# Designing a minibinder against a hydrogenase maturation protease

The target is a hydrogenase maturation protease from unclassified Actinomycetota.

Target sequence: MGDAVVVIGVGNPDRGDDGVGPEVLARLAGRVPGGVRLMRLAGADPAEIMEAWSGSAGAILVDATVSGVAPGTITRFDAVAGPLPAGVRLASTHVLGAETAVEMARALGRLPGRLVVYGVEGESFTAGSGLSPVVAAALPAAAERILEEVRGA

Starting minibinder sequence: MSAEEARRFFEYILTTMLEIIDLVRRMQRGGGGGDEEDRRRLQSLIRYLESALEYLENSRVERETRPSKRRLIRLAREFLEKVRASQ

Folding the sequences together gives this model.
Amino acid sequence: MGDAVVVIGVGNPDRGDDGVGPEVLARLAGRVPGGVRLMRLAGADPAEIMEAWSGSAGAILVDATVSGVAPGTITRFDAVAGPLPAGVRLASTHVLGAETAVEMARALGRLPGRLVVYGVEGESFTAGSGLSPVVAAALPAAAERILEEVRGA
Amino acid sequence: MSAEEARRFFEYILTTMLEIIDLVRRMQRGGGGGDEEDRRRLQSLIRYLESALEYLENSRVERETRPSKRRLIRLAREFLEKVRASQ
Repeated sequence: MGDAVVVIGVGNPDRGDDGVGPEVLARLAGRVPGGVRLMRLAGADPAEIMEAWSGSAGAILVDATVSGVAPGTITRFDAVAGPLPAGVRLASTHVLGAETAVEMARALGRLPGRLVVYGVEGESFTAGSGLSPVVAAALPAAAERILEEVRGA
Repeated sequence: MSAEEARRFFEYILTTMLEIIDLVRRMQRGGGGGDEEDRRRLQSLIRYLESALEYLENSRVERETRPSKRRLIRLAREFLEKVRASQ
């Protein structure tokens, strides 16, 4: 009955730094405690993302951000406390992505009791490329911060 | 409709719901003279969303698209109920 926490990696690994979510989850595989689920959602619609956290006490979304800070910067947002700060965007697809899922769930009263977004600032989202070197270098630290959160709660 | 057409239609529906969310939030912050324009625009968006959903419900989609169609319709109907209850 592992419905305590789900960690959701969002984004398309074929679109440059939009691959952050899946890549962080790959580093978590085999390392999370029991009761923690890992889900990779590429191309998922907002309803599908909301379904992914349904029934869990908490959720962690992992995505690239676009905000103007230095690429590779890791930021934690408490999405239950409020919307992302002005000027911060998740890199998931425009209207069909994770940011829409969060705002729809807020409007409908369907946010989980805890919802955290771990963002890694992206540098390049060019189709057909892998992660930029600076973003790739941030993945171990991002994974460790998420592990600390799910282990130490 | 094709998978591509359905995806574009899903985008229209989601965009409309987000516009309604933004408009409702702005109206709650208490703009004076803008409230009548906002109410008319809100009713237009609601009518548009209702029509779009009715069209989608009556449209055939490819088998692979059926789960996404069902999820979106369920979400949008719940959303409309919530918006209507707040009027």

Every structure and effect described here is a computed prediction, with no experiment to confirm it.

## Round 1

The starting design serves as the first template. Changing L to F at position 18 gives a variant predicted to bind much worse. In the template, L18 on the binder's first helix rests against target T100. With phenylalanine there, the binder cannot be placed on the target with confidence, so no new contacts can be described. A rigid ring may be too bulky for this spot. L18 stays.

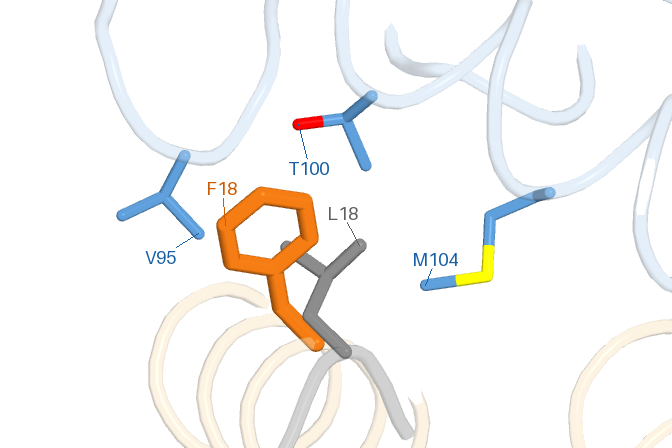
L to F at position 18 near target V95, T100 and M104, with the old side chain in gray, the new one in orange and target residues in blue. Only one of the repeated predictions is pictured each time, with dashes for its possible hydrogen bonds; the description keeps to bonds found in a majority of the models.

## Round 2

With F to L at position 79, the design is predicted to bind better. F79, on the binder's third helix, lies against target M104 and L108, whereas leucine touches only L108. Binder L75 also loses M104, but binder L18 now reaches it. The smaller hydrophobic side chain may let the helices settle differently around that methionine. This variant becomes the template.

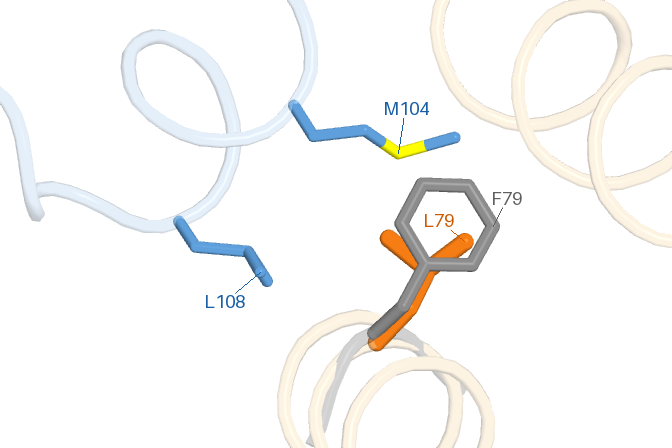
F to L at position 79, with target M104 and L108.

## Round 3

Substituting P to G at position 67 leaves predicted binding about the same. Neither residue makes a lasting target contact from this site in the third helix. Glycine allows far more backbone freedom than proline, but the interface appears indifferent to it. The template keeps P67.

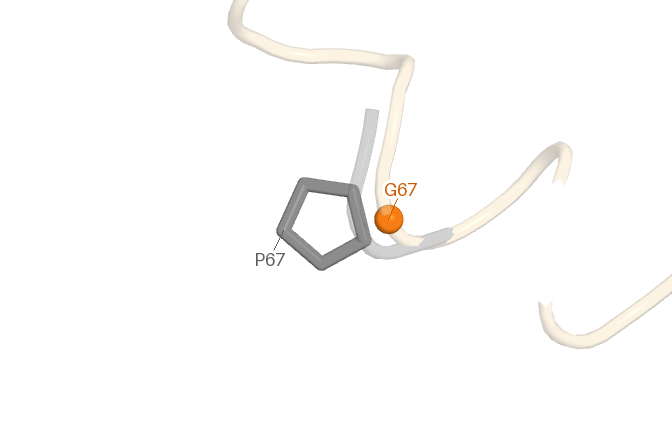
P to G at position 67, with no target residue near enough to be drawn.

## Round 4

The variant with L to Y at position 14 is expected to be a stronger binder. L14, in the first helix, touches target P46 and V95. Tyrosine keeps P46, trades V95 for L96 and T100, and forms a hydrogen bond to the backbone of target A47. Binder L75 also regains target M104.

Tyrosine probably suits the site because its ring covers nonpolar surface while its hydroxyl reaches a polar backbone group, which leucine cannot hydrogen-bond to through its side chain. Y14 joins the template.

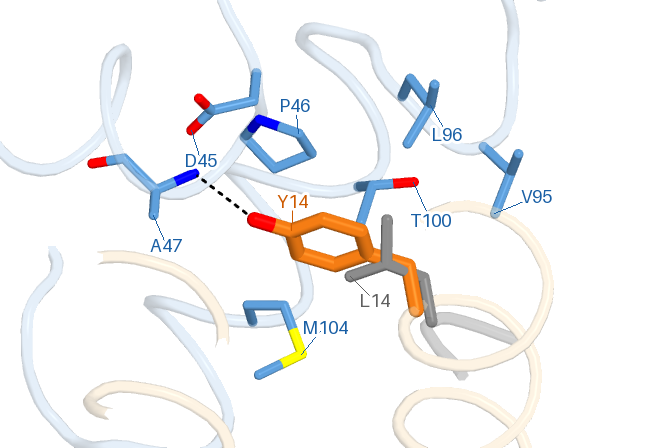
L to Y at position 14, with target D45, P46, A47, V95, L96, T100 and M104.

## Round 5

Two substitutions come together, E to L at position 11 and I to E at position 21, and the result is predicted to bind much worse. In the template's first helix, E11 lies along target V95 and L96, and I21 meets target M104 and A107. The variant has no reliably modelled position on the target. Placing a charge against the nonpolar M104 and A107 is a plausible cause, but neither substitution is tested alone. Both are dropped.

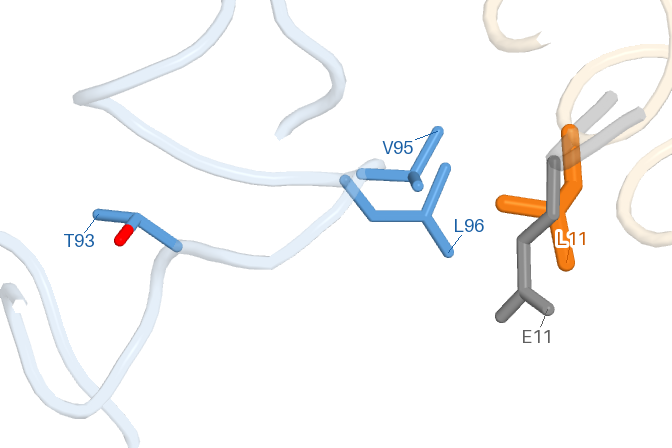
E to L at position 11, with target T93, V95 and L96.

## Round 6

Combining Y to E at position 48 with L to Y at position 75 yields a design predicted to bind better. Binder position 48, in the second helix, has no persistent target contact with either residue. In the third helix, L75 touches target A47, M50, M104 and L108. Y75 gives up M104, keeps the rest, extends to target E51 and R110, and hydrogen-bonds to E51. Meanwhile binder R71 gains a salt bridge to E51, and target M104 picks up binder Y14 while losing binder I21.

Tyrosine seems well matched to a hydrophobic patch with a charged rim, although the gain cannot be divided between the two substitutions. Both enter the template.

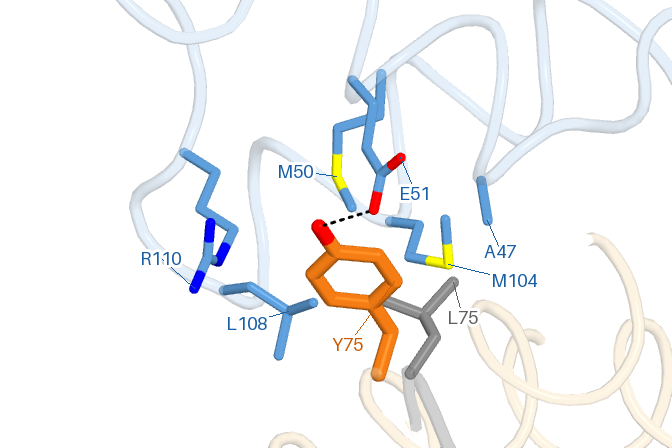
L to Y at position 75, with target A47, M50, E51, M104, L108 and R110.

## Round 7

After R to N at position 71, the design is predicted to bind about as well as the template. R71, in the third helix, lies against target A47, E48 and E51 and forms salt bridges with both glutamates. Asparagine retains only a contact with E51. Elsewhere, binder E11, Y14 and E78 add contacts with target H94, D45 and R110, respectively. These may compensate, or the salt bridges may be worth little because water competes for the charges. R71 is retained.

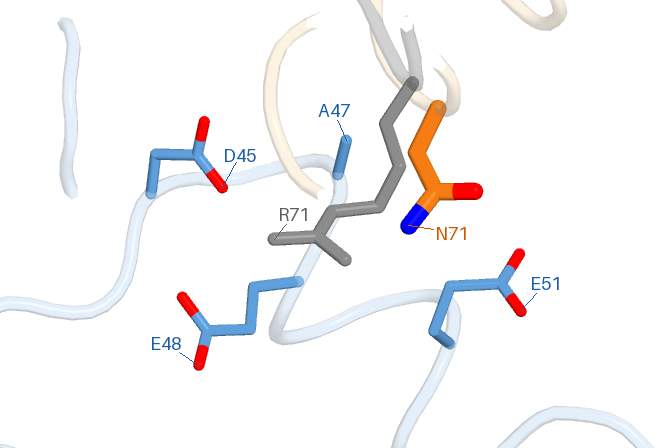
R to N at position 71, with target D45, A47, E48 and E51.

## Round 8

Pairing R to M at position 7 with F to L at position 10 makes no appreciable difference to predicted binding. Both sites are in the first helix, near target L96. Methionine leans on L96 as arginine does, and position 10 only grazes it before and after. Binder Y14 gains a hydrogen bond to target D45 without evident benefit. The template is unchanged.

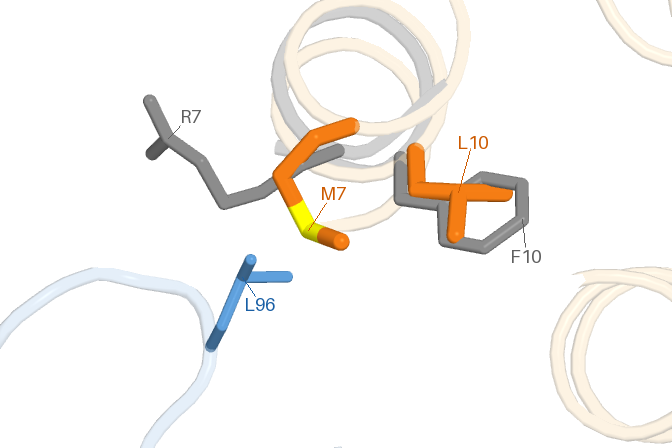
R to M at position 7 and F to L at position 10, with target L96.

## Round 9

A design carrying T to S at position 15 is expected to be neither a stronger nor a weaker binder. Both residues only brush target V95 from the first helix, so the methyl group that distinguishes threonine from serine probably buries little surface. T15 stays.

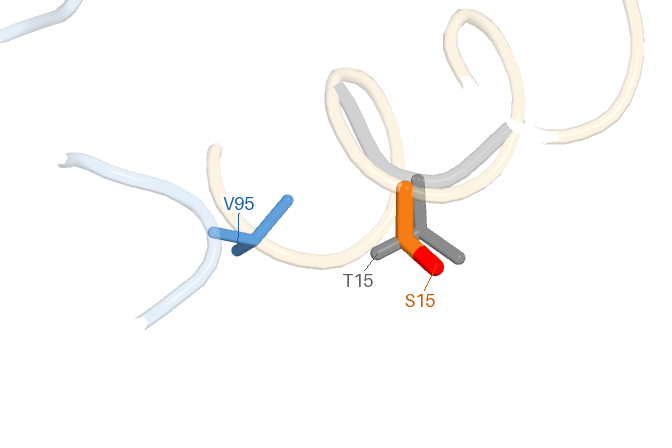
T to S at position 15, with target V95.

## Round 10

Predicted binding holds steady with R to Q at position 7. Glutamine rests on target L96, as arginine and methionine do. The contact seems to use the nonpolar stretch that all three side chains share, with no need for a positive charge. The template keeps R7.

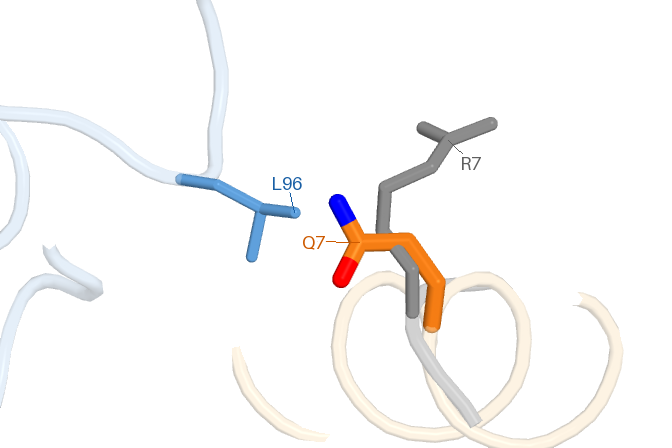
R to Q at position 7, with target L96.

## Round 11

The substitution L to N at position 72 is expected to make a much weaker binder. L72, in the third helix, has no sustained contact with the target. Asparagine touches target A47 and hydrogen-bonds to its backbone and to target D45. Binder R25, S68 and K69 also gain contacts, with target P83, E48 and D45, respectively. However, binder Y14 loses both its hydrogen bond to A47 and its contact with T100, and binder R7 leaves L96.

New contacts need not mean a better interface. Leucine may support the binder's own packing and so hold the first helix in place. L72 remains.

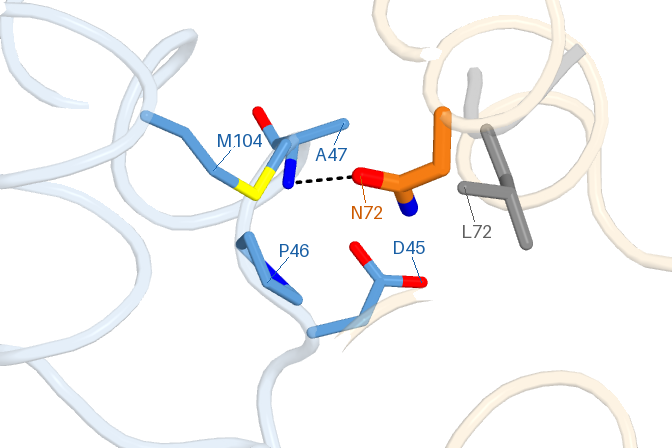
L to N at position 72, with target D45, P46, A47 and M104.

## Round 12

Reversing an earlier substitution, L to F at position 79 gives a design predicted to bind about equally well. Phenylalanine keeps target L108 and adds A107, while binder Y75 loses its hydrogen bond to target E51. The advantage of leucine in round 2 does not reappear, which suggests that it depends on the surrounding residues, now including Y14 and Y75. L79 stays in the template.

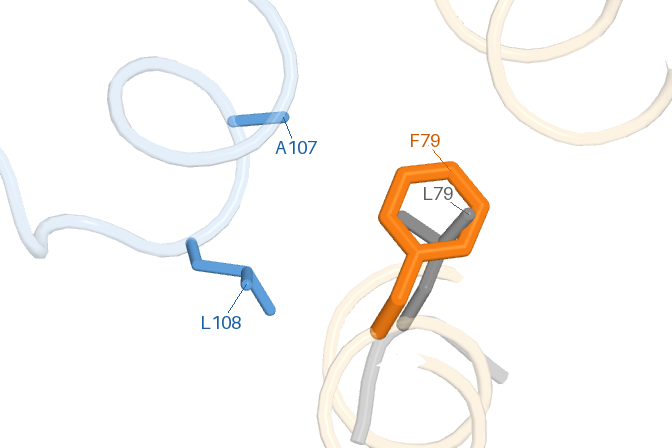
L to F at position 79, with target A107 and L108.

## Round 13

When R to M at position 7 accompanies R to N at position 71, predicted binding is essentially unchanged. M7 makes only a glancing contact with target L96, and N71 again touches E51 without arginine's salt bridges. Binder Y14 gains contact and a hydrogen bond with target D45, and binder I21 recovers target M104. Neither arginine appears essential, but the template keeps both.

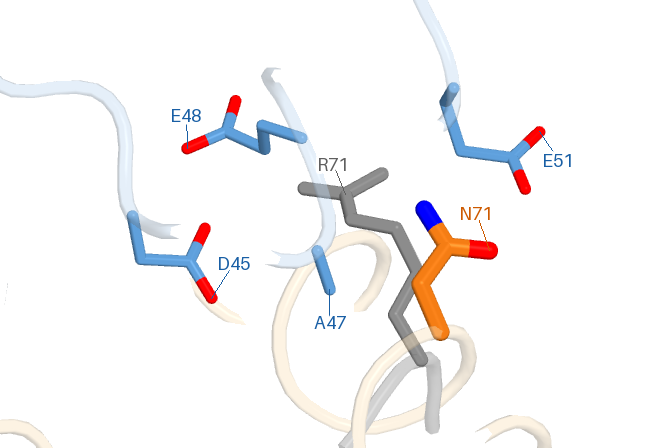
R to N at position 71, with target D45, A47, E48 and E51.

## Round 14

The variant with F to M at position 10 is expected to be a binder of similar strength. The faint contact between F10 and target L96 disappears. Binder Y14 gains a hydrogen bond to target D45, and binder R71 loses its salt bridge to target E48. As in round 8, position 10 seems too peripheral to matter much. F10 is retained.

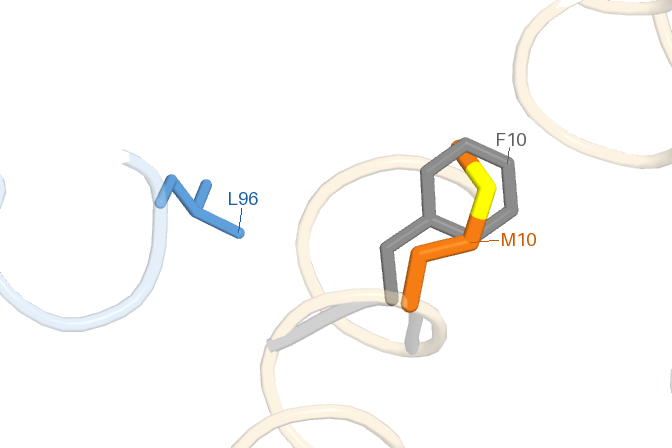
F to M at position 10, with target L96.

## Round 15

With Y to Q at position 75, the design is predicted to bind much worse. Glutamine keeps target A47 and M50 and touches M104, as binder I21 now does too. It loses tyrosine's contacts with target E51, L108 and R110, including the hydrogen bond to E51. Being polar is evidently insufficient: this site probably needs a large nonpolar surface that reaches L108, as both leucine and tyrosine do. Y75 stays.

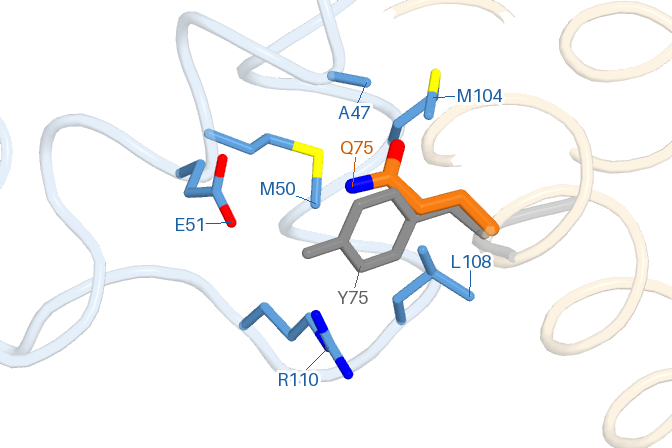
Y to Q at position 75, with target A47, M50, E51, M104, L108 and R110.

## Round 16

Substituting L to E at position 72 produces what is expected to be a much weaker binder. Where leucine has no stable target contact, glutamate puts a negative charge near target D45. Binder R7, Y14 and R71 lose target L96, T100 and A47, respectively, although binder Y75 gains M104.

Repulsion may contribute, but uncharged asparagine is also damaging here and disturbs R7 and Y14 too. Loss of leucine's hydrophobic support is an explanation that fits both. The template keeps L72.

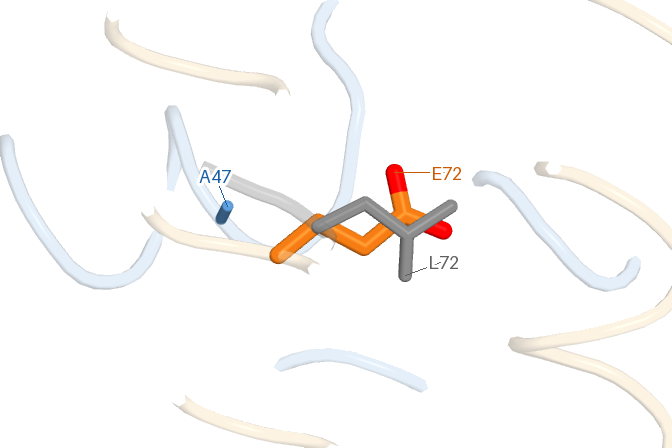
L to E at position 72, with target A47.

## Round 17

Together, E to Q at position 11 and Y to P at position 14 are predicted to make the design bind much worse. Q11 keeps target V95 but loses L96. P14 still touches target P46 and L96, but lacks tyrosine's reach to T100 and M104 and its hydrogen bond to A47. Binder R7 also loses L96, and binder R71 loses its salt bridge to E51. Proline is the likelier cause, since it is short and tends to disrupt helices, though the pair is not separated. Neither is adopted.

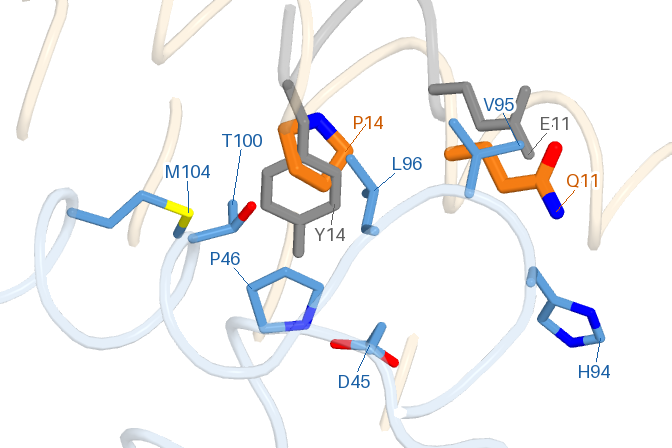
Y to P at position 14 and E to Q at position 11, with target D45, P46, H94, V95, L96, T100 and M104.

## Round 18

A variant with L to F at position 18 and R to K at position 71 is expected to be a much weaker binder. F18 keeps target T100 and extends to E103. K71 touches only target E51 and forms neither of arginine's salt bridges. Binder S68 loses its hydrogen bond to target D45, while binder Y14 gains contact with that residue.

Suspicion falls on phenylalanine, which is harmful alone in round 1, whereas asparagine at position 71 gives up the same salt bridges without penalty. Lysine is never tested alone, however. The template stands.

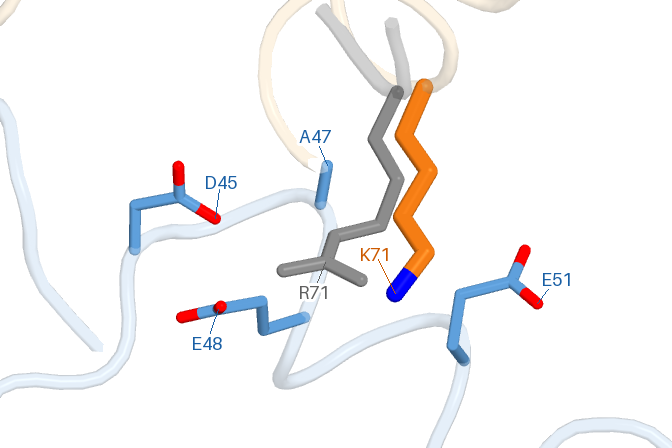
R to K at position 71, with target D45, A47, E48 and E51.

## Round 19

Combining L to M at position 18 with E to R at position 78 gives a design predicted to bind much worse. Methionine preserves the contact with target T100, although binder Y14 loses T100 and gains D45. In the third helix, E78 lies against target L108 and forms a salt bridge with target R110. R78 loses both interactions and brings a like charge close to R110. The charge reversal is a reasonable explanation, but methionine may share responsibility. Both substitutions are discarded.

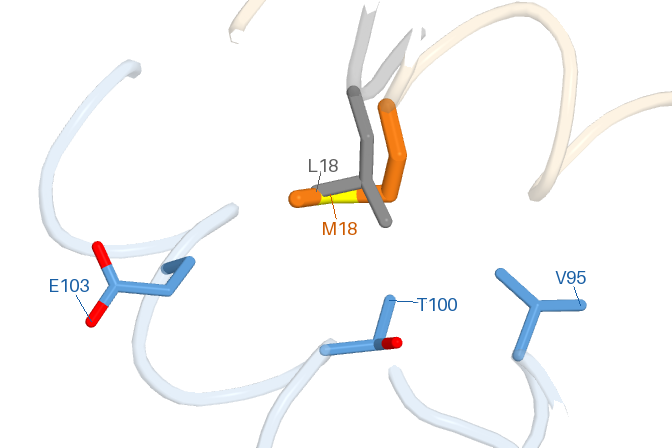
L to M at position 18, with target V95, T100 and E103.

## The final design

The best design is the template established in round 6. It carries L to Y at position 14, Y to E at position 48, L to Y at position 75 and F to L at position 79. It is predicted to bind much better than the starting design, and its interface is modelled with confidence.

Final sequence: MSAEEARRFFEYIYTTMLEIIDLVRRMQRGGGGGDEEDRRRLQSLIRELESALEYLENSRVERETRPSKRRLIRYARELLEKVRASQ

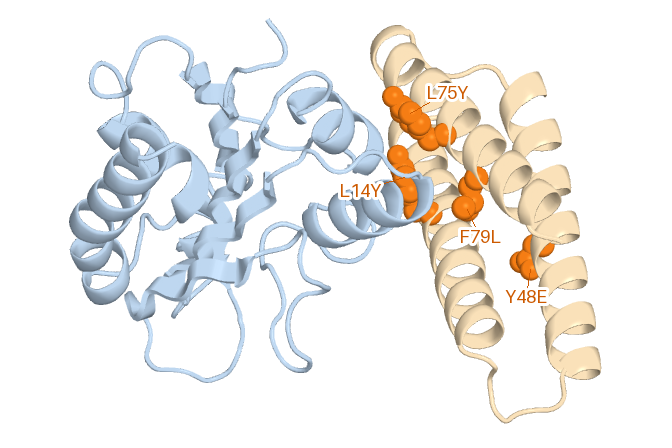
The final complex, with the target in pale blue, the binder in pale orange and side chains that differ from the start as orange spheres.

## What this target wants from a binder

The predictions favor a binder whose first and third helices cover the target's largely nonpolar surface at P46, A47, M50, L96, T100, M104 and L108. Tyrosines at binder positions 14 and 75 appear to carry the interface. Each spreads a ring over that surface and adds a hydrogen bond, Y14 to the backbone of target A47 and Y75 to target E51.

Around them, the predictions favor hydrophobic side chains of moderate size: leucine at position 18 against target T100, and leucine at position 72, probably for internal support. Position 79 accepts leucine or phenylalanine against target L108 once the tyrosines are present. Keeping I21 nonpolar and E78 acidic opposite target R110 looks prudent, though that evidence comes from paired substitutions. Binder positions 7, 10, 15 and 67 tolerate the alternatives tried, and position 71 can do without its salt bridges.

The predictions argue against phenylalanine at position 18, asparagine or glutamate at position 72, and glutamine at position 75. With less certainty, they also discourage proline at position 14, a negative charge at position 21 and a positive charge at position 78.